# Substitutions in a nanobody against a BrnT family toxin

This site on a BrnT family toxin from Pseudomonadota poses a mixed chemical problem. Its strands present nonpolar leucine and valine side chains, while a neighbouring helical stretch carries glutamates and a glutamine. A binder has to cover greasy surface without leaving the nearby charged and polar groups stripped of water and unpaired.

Target sequence: MFEWDEAKRRANLAKHRLDFRDAVALFDGRPRLEGPAAFRDEARHVTVGVLGEVHVTLVWTWHLDRRRLISFRRARREERQACSQAFVGGPDSDV

Starting nanobody (VHH) sequence: EVQLVESGGRLVRTGGSLRLSCAASGRTSSIQNMGWFRQAPGKEREVVAAIIIKFFFTWHADFVKGRFTISRDNAKNTVYLQMNSLKPEDTAVYYCAANTNGGPIDNAKYWGQGTQVTVSS

Modelled complex:
């Protein structure tokens, strides 16, 4: 179950050319990295994975039983390097 | 040089839980990733889970997702594998592995001796 602020979705799409609506595919059973992030007294989560041929990074938090999406961007070089260490990539990745 | 020592493997019943530990020693600051592998009799060794030390990113194989969790104790250079809802097919020798280069965990340079996990009906 996923949720987001619609204004934030539009802003993220304009800024990063990535739509929160597409981020749900990261959780369809495909390989992905999971890690922690902190923001004030809210536990945030980082998910790094591949959509199409692009490595992406999603920041989200739990709201009850739903993942609330916060930001969605292309993965940075260090995040892509972590993916190759753990086989997170498609057929055309560095694996 | 890095040395890895696994512990915690034992006999448990189906549905049970178990936590494996892997203690790292030596030049542990050079470790970039660690992982758990398992090998059942007559089968090839397979990766179970991995952790990327710098970012604490974790990855889990599909056949254990939701049941096993890799974690790390920052203070003790120890990586854990929490295994829940154990099934007889989880019976295997479990190995800890580590890499000091940025390469994939299945090419890990350092390996422990293994710890036996047996899941009975």
């Amino acid at each position: 179950m996923f949720e987001w602020d619609e204004a934030k979705r539009r802003a993220n799409l304009a800024k990063h050319r990535l739509d929160f609506r597409d981020a749900v595919a990261l959780f369809d059973g495909r390989p992905r990295l999971e890690g922690p992030a902190a923001f004030r007294d809210e536990a945030r989560h980082v998910t790094v994975g591949v959509l199409g041929e692009v490595h992406v990074t999603l920041v989200w938090t739990w709201h009850l039983d739903r993942r609330r999406l916060i930001s969605f961007r292309r993965a940075r070089r260090e995040e892509r390097q972590a993916c190759s260490q753990a086989f997170v990539g498609g057929p055309d990745s560095d694996v | 040089e890095v040395q890895l020592v696994e512990s915690g493997g034992r006999l448990v019943r189906t549905g049970g839980s178990l936590r494996l530990s892997c203690a790292a020693s030596g030049r542990t600051s050079s470790i970039q990733n660690m992982g758990w592998f398992r090998q059942a009799p007559g089968k090839e060794r397979e990766v179970v889970a991995a952790i990327i030390i710098k970012f604490f990113f974790t990855w889990h194989a599909d056949f254990v997702k939701g049941r096993f969790t890799i974690s790390r104790d920052n203070a003790k250079n120890t990586v854990y594998l929490q295994m829940n809802s154990l099934k007889p097919e989880d019976t295997a020798v479990y190995y800890c592995a580590a890499n000091t280069n940025g390469g994939p965990i299945d090419n890990a340079k350092y390996w422990g001796q293994g710890t036996q996990v047996t899941v009975s009906s």

All structures and binding outcomes here come from computation, with nothing measured. Numbering is sequential along each chain and follows no antibody scheme. Every substitution is in the binder, and each variant is compared with the baseline, the best design up to that point.

## F57R

Q: Binder F57, in CDR2, lies against target L33, G35, V46, V48, E79 and A82. In the computational model, does F57R tighten or loosen the complex?

A: It loosens the modelled complex greatly, and the baseline stands. The variant cannot be placed reliably, so its contacts are unknown. The patch is mostly nonpolar, and burying a charge there probably costs more than target E79 can repay.

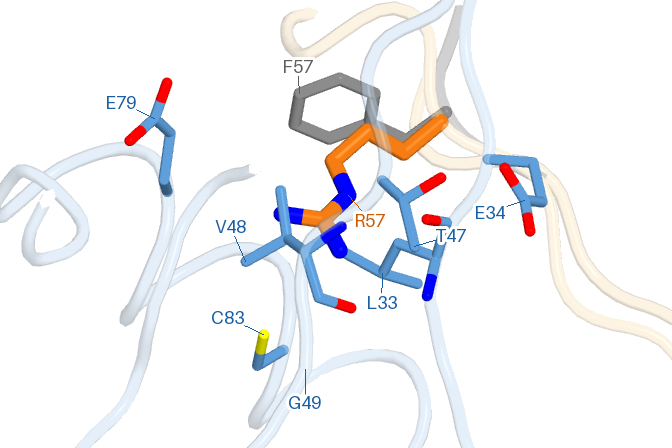
F57R laid onto the earlier design's pose, with the old side chain gray, the new one orange, and target residues including L33, V48 and E79 blue. Throughout, dashed lines are the polar contacts of just the one model drawn; the text goes by what most predictions agree on, which may be fewer bonds.

## D106E

Q: Binder D106, in CDR3, rests against target F87. Is the D106E variant predicted to bind more strongly or more weakly than the baseline?

A: Neither; it is about on par, and D106 stays. Glutamate meets the same ring with the same charge, so its extra methylene apparently adds little.

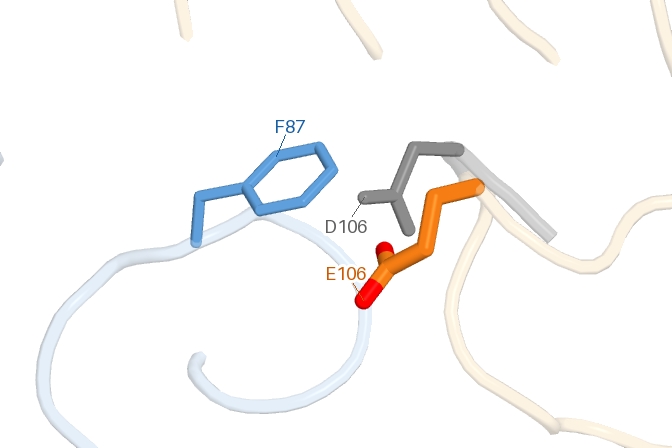
D106E beside target F87.

## K54L

Q: Binder K54, in CDR2, forms a salt bridge with target E78. Is K54L predicted to be affinity-enhancing, affinity-reducing or affinity-neutral?

A: Affinity-reducing, so K54 stays. The model gives no dependable arrangement for this variant, but leucine cannot pair with a carboxylate, and losing the bridge is the likely cost.

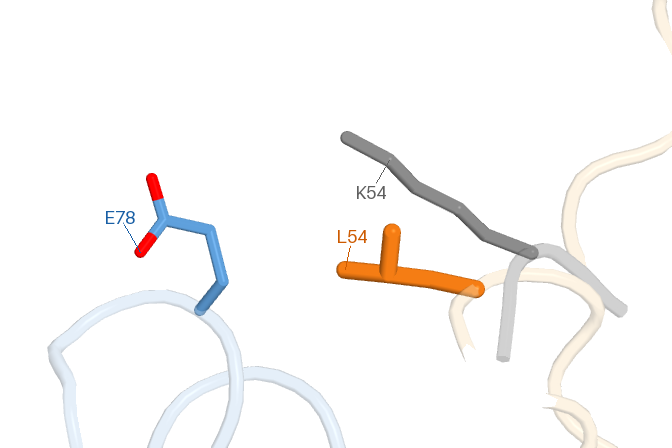
K54L with target E78.

## I52F

Q: Binder I52, in CDR2, sits against A82 and Q85 on the target helix. Does I52F tighten or loosen the modelled complex?

A: It loosens it greatly and is dropped. The binding geometry becomes uncertain. A rigid aromatic ring plausibly needs more room than the helix leaves for isoleucine.

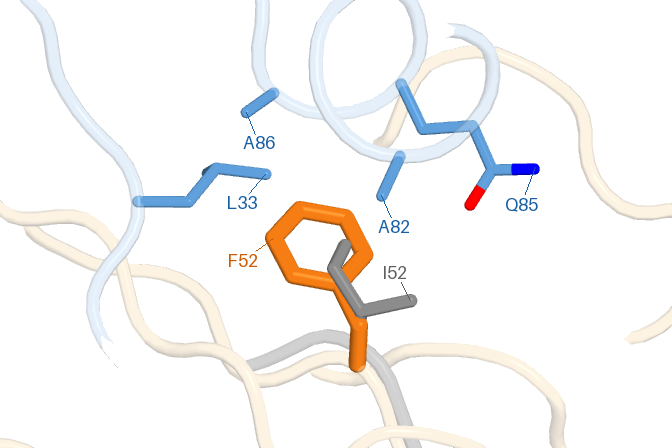
I52F with target L33, A82, Q85 and A86.

## D106R

Q: Binder D106 contacts target F87. Is the D106R variant a stronger or weaker predicted binder than the baseline?

A: Stronger, and it becomes the baseline. Arginine also lies against target F87, so the contacts alone do not explain the gain. A positive group can interact favorably with an aromatic face and may suit this acidic site, which would fit the lack of benefit from glutamate.

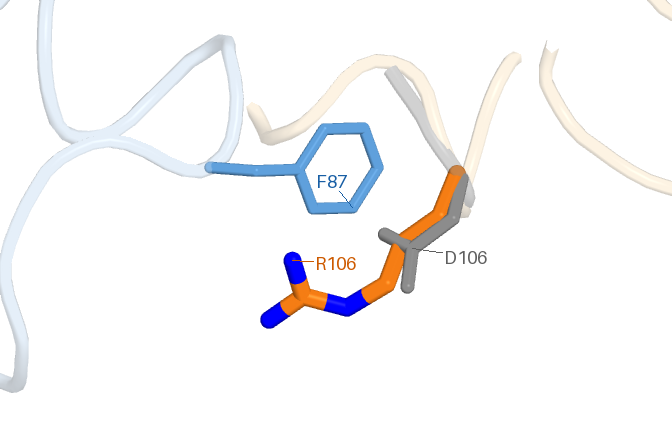
D106R beside target F87.

## N33S

Q: Binder N33, in CDR1, hydrogen-bonds to target Q85. Does N33S enhance predicted affinity, reduce it or leave it unchanged?

A: It is about neutral, and N33 stays. The shorter serine only grazes target Q85, suggesting that this hydrogen bond has little net value, perhaps because water can replace it.

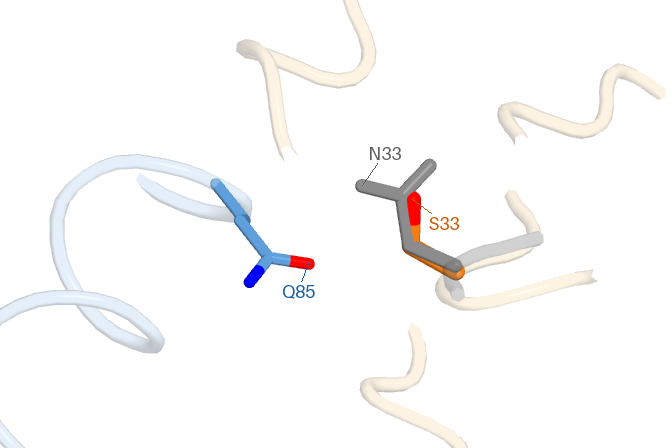
N33S with target Q85.

## P104S

Q: Binder P104, in CDR3, makes only glancing contact with target S84 and Q85. Does P104S tighten or loosen the computed complex?

A: Neither; it is essentially unchanged, and P104 stays. Serine gains a hydrogen bond to target D92, which may do no more than replace bonds to water.

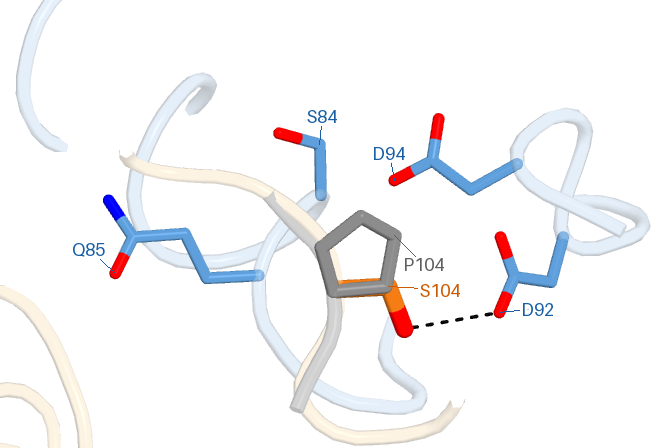
P104S with target S84, Q85, D92 and D94.

## F57R on the D106R baseline

Q: With R106 in place, binder F57 still covers target L33, G35, V46, V48, E79 and A82. Is the F57R variant expected to bind more strongly or more weakly than this baseline?

A: Far more weakly, so it is dropped. Again the model finds no trustworthy placement. The gain in CDR3 apparently cannot offset a charge on this largely nonpolar patch.

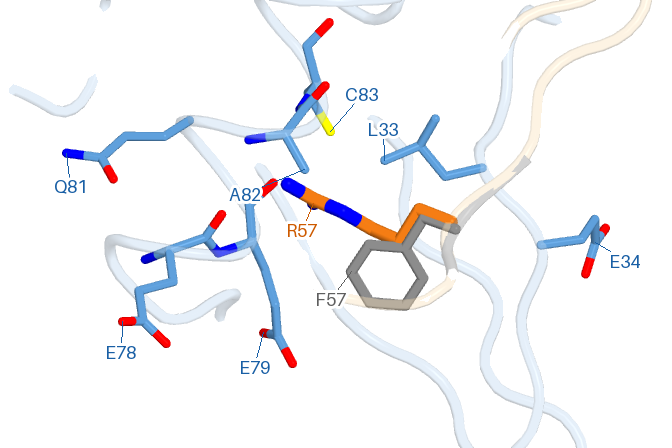
F57R laid onto the earlier design's pose, near target residues including L33, E78, E79 and A82.

## F57L + K109Q

Q: Binder F57 spans that same patch, while binder K109, in CDR3, has no persistent target contact. Is F57L + K109Q affinity-enhancing, affinity-reducing or affinity-neutral in the model?

A: Affinity-enhancing in the model, and both substitutions enter the baseline. L57 settles against target L33, and Q109 has no lasting partner. Leucine may fit more comfortably despite touching less surface, but the pair also removes a charge, so neither substitution can take the credit alone.

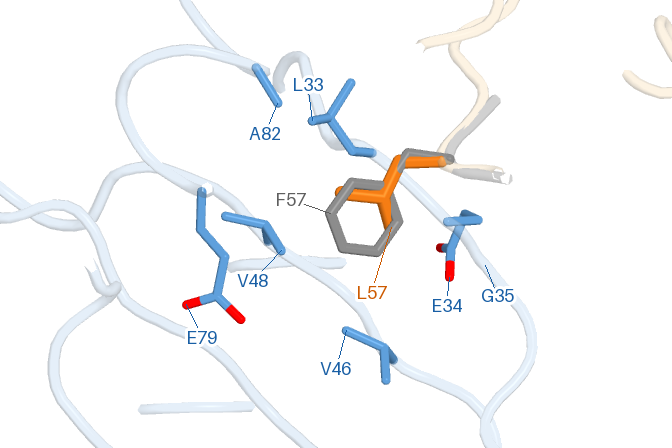
F57L with target residues including L33, V46 and V48.

## F55L

Q: Binder F55, in CDR2, leans on target E78. Does F55L tighten or loosen the modelled complex?

A: It tightens it, and L55 joins the baseline. Leucine contacts both target E78 and E79. A smaller, branched side chain probably nestles against the hydrocarbon parts of these glutamates better than a flat ring does.

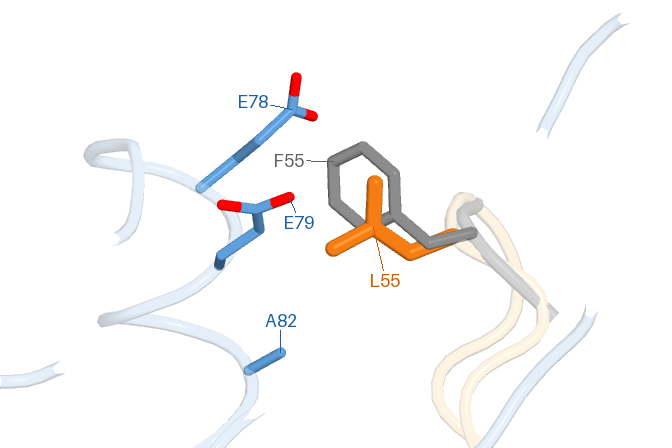
F55L with target E78, E79 and A82.

## L55Y

Q: Binder L55 now touches target E78 and E79. Is the L55Y variant a stronger or weaker predicted binder than the baseline?

A: Much weaker, so L55 stays. Tyrosine retains only the E78 contact, and the salt bridge between binder K54 and target E78 disappears. The bulky ring and its hydroxyl may disturb that neighbouring pair, in keeping with the cost of K54L.

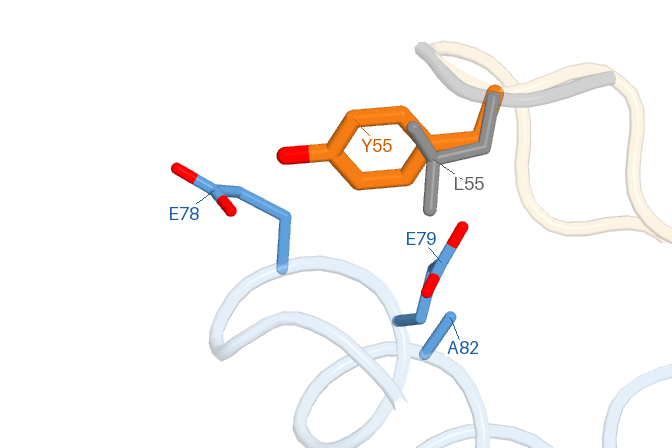
L55Y with target E78, E79 and A82.

## G103L

Q: Binder G103, in CDR3, just brushes target Q85. Is G103L predicted to be affinity-enhancing, affinity-reducing or affinity-neutral?

A: Neutral, and G103 stays. Leucine makes the same marginal contact, so the added hydrocarbon seems to find no target surface to cover.

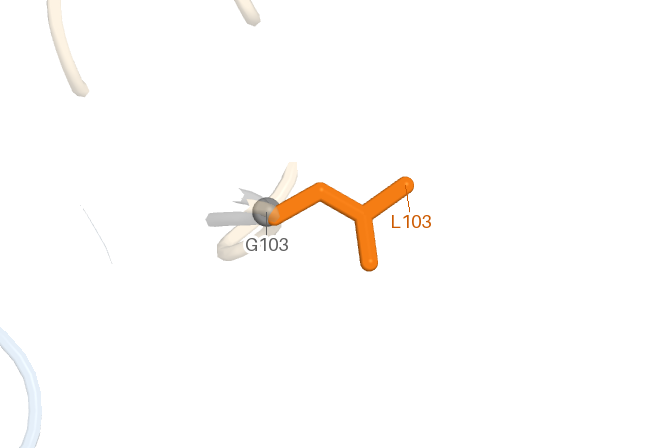
G103L, with no target residue close enough to be drawn.

## L57M

Q: In the current baseline, binder L57 rests on target L33 and V46. Does L57M tighten or loosen the computed complex?

A: It loosens it, and L57 stays. Methionine reaches target L33, E34, G35, V46 and V48, so broader contact is no guarantee of improvement. One possible cost is holding its flexible chain still.

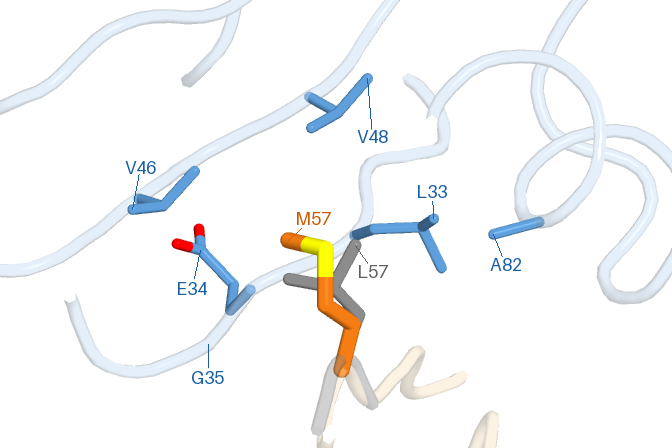
L57M with target L33, E34, G35, V46, V48 and A82.

## T58R

Q: Binder T58, in CDR2, hydrogen-bonds to the backbone of target E34 through both its main chain and its side chain. Is the T58R variant expected to bind more strongly or more weakly than the baseline?

A: Neither; it is about level, and T58 stays. Arginine keeps the main-chain bond and loses the other, while binder L57 gains contact with target V48. Either the hydroxyl matters little or the new packing compensates.

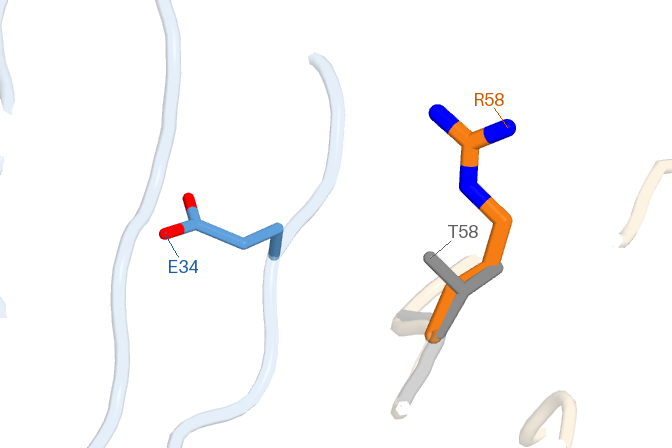
T58R with target E34.

## F56G + G102K

Q: Binder F56, in CDR2, lies against target P36, and binder G102, in CDR3, skims target Q85. Does F56G + G102K enhance predicted affinity, reduce it or leave it unchanged?

A: It is about neutral, and neither substitution is kept. G56 has only faint contact with target E34, G35 and P36, whereas K102 hydrogen-bonds to target Q81 and lies along Q85. Binder V47, I105 and R106 also gain contact with target F87. Losses and gains may cancel, or both may be small.

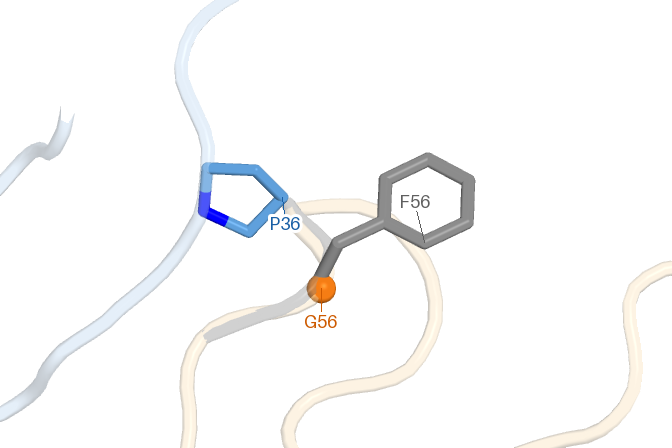
F56G with target P36.

## I105Y

Q: Binder I105, in CDR3, shares a backbone-to-backbone hydrogen bond with target Q85. Does I105Y tighten or loosen the modelled complex?

A: It loosens it, so I105 stays. The bond survives and tyrosine adds contact with target A86, which leaves the loss unexplained by the contacts. The ring may be awkwardly large for this part of the loop.

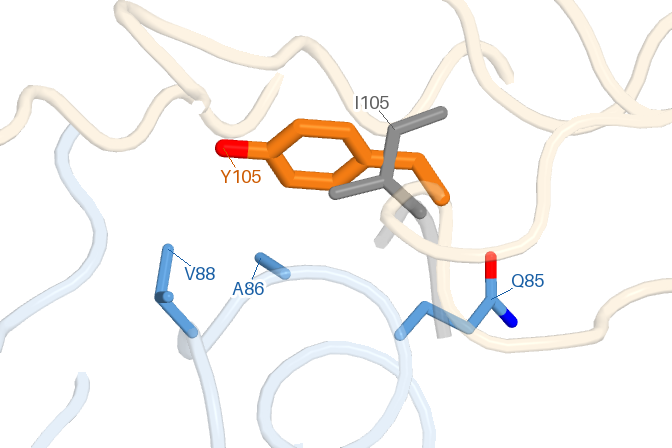
I105Y with target Q85, A86 and V88.

## F56M + I105T

Q: Binder F56 touches target P36, and binder I105 makes its main-chain bond to target Q85. Is the F56M + I105T variant a stronger or weaker predicted binder than the baseline?

A: Neither; it is about on par, and the baseline stands. M56 only grazes target E34, G35 and P36. T105 keeps the main-chain bond and adds a side-chain bond to the backbone of target Q85. Threonine branches like isoleucine and may fit similarly, though the two substitutions' effects cannot be separated.

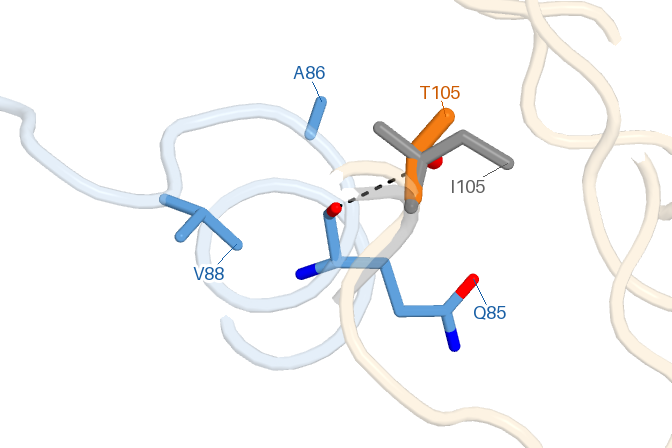
I105T with target Q85, A86 and V88.

## L57F + G102K

Q: Binder L57 contacts target L33 and V46, and binder G102 lightly touches target Q85. Is L57F + G102K predicted to be affinity-enhancing, affinity-reducing or affinity-neutral?

A: Affinity-reducing, and neither substitution is kept. F57 spreads over target L33, G35, V46, V48 and E79, while K102 rests on target Q85 without the bond to Q81. Together with F57L + K109Q, this suggests that leucine suits position 57 better than phenylalanine, although neither comparison isolates it.

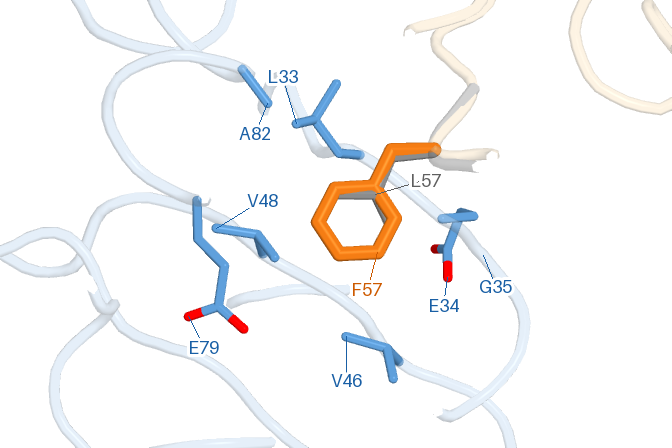
L57F with target residues including L33, V46, V48 and E79.

## F55L + F57L + D106R + K109Q

The best design carries these four substitutions and is predicted to bind far better than the starting nanobody. Its interface is modelled with confidence.

Final sequence: EVQLVESGGRLVRTGGSLRLSCAASGRTSSIQNMGWFRQAPGKEREVVAAIIIKLFLTWHADFVKGRFTISRDNAKNTVYLQMNSLKPEDTAVYYCAANTNGGPIRNAQYWGQGTQVTVSS

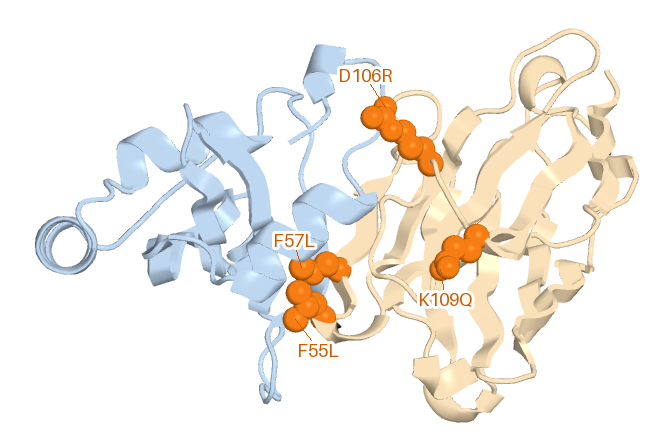
The whole final complex, with the target pale blue, the binder pale orange and the side chains that differ from the start as orange spheres.

## What this target wants from a binder

The predictions favor an interface carried largely by CDR2, with medium-sized aliphatic side chains beside a salt bridge. Binder I52 meets target A82 and Q85, binder L55 meets target E78 and E79, and binder L57 meets target L33 and V46. Binder K54 supplies the positive partner for target E78. In CDR3, arginine is favored over an acidic residue at 106, although it has no steady target contact in the final model.

Main-chain hydrogen bonds link binder 58 to target E34 and binder 105 to target Q85, and they survive every side-chain change tried there. The single substitutions at binder 33, 58, 103 and 104 make little predicted difference.

The predictions disfavor arginine or methionine at binder 57, aromatic rings at 52, 55 and 105, and removal of the charge at 54. Overall, they favor compact side chains that fit and leave the salt bridge intact over larger ones that merely touch more of the target.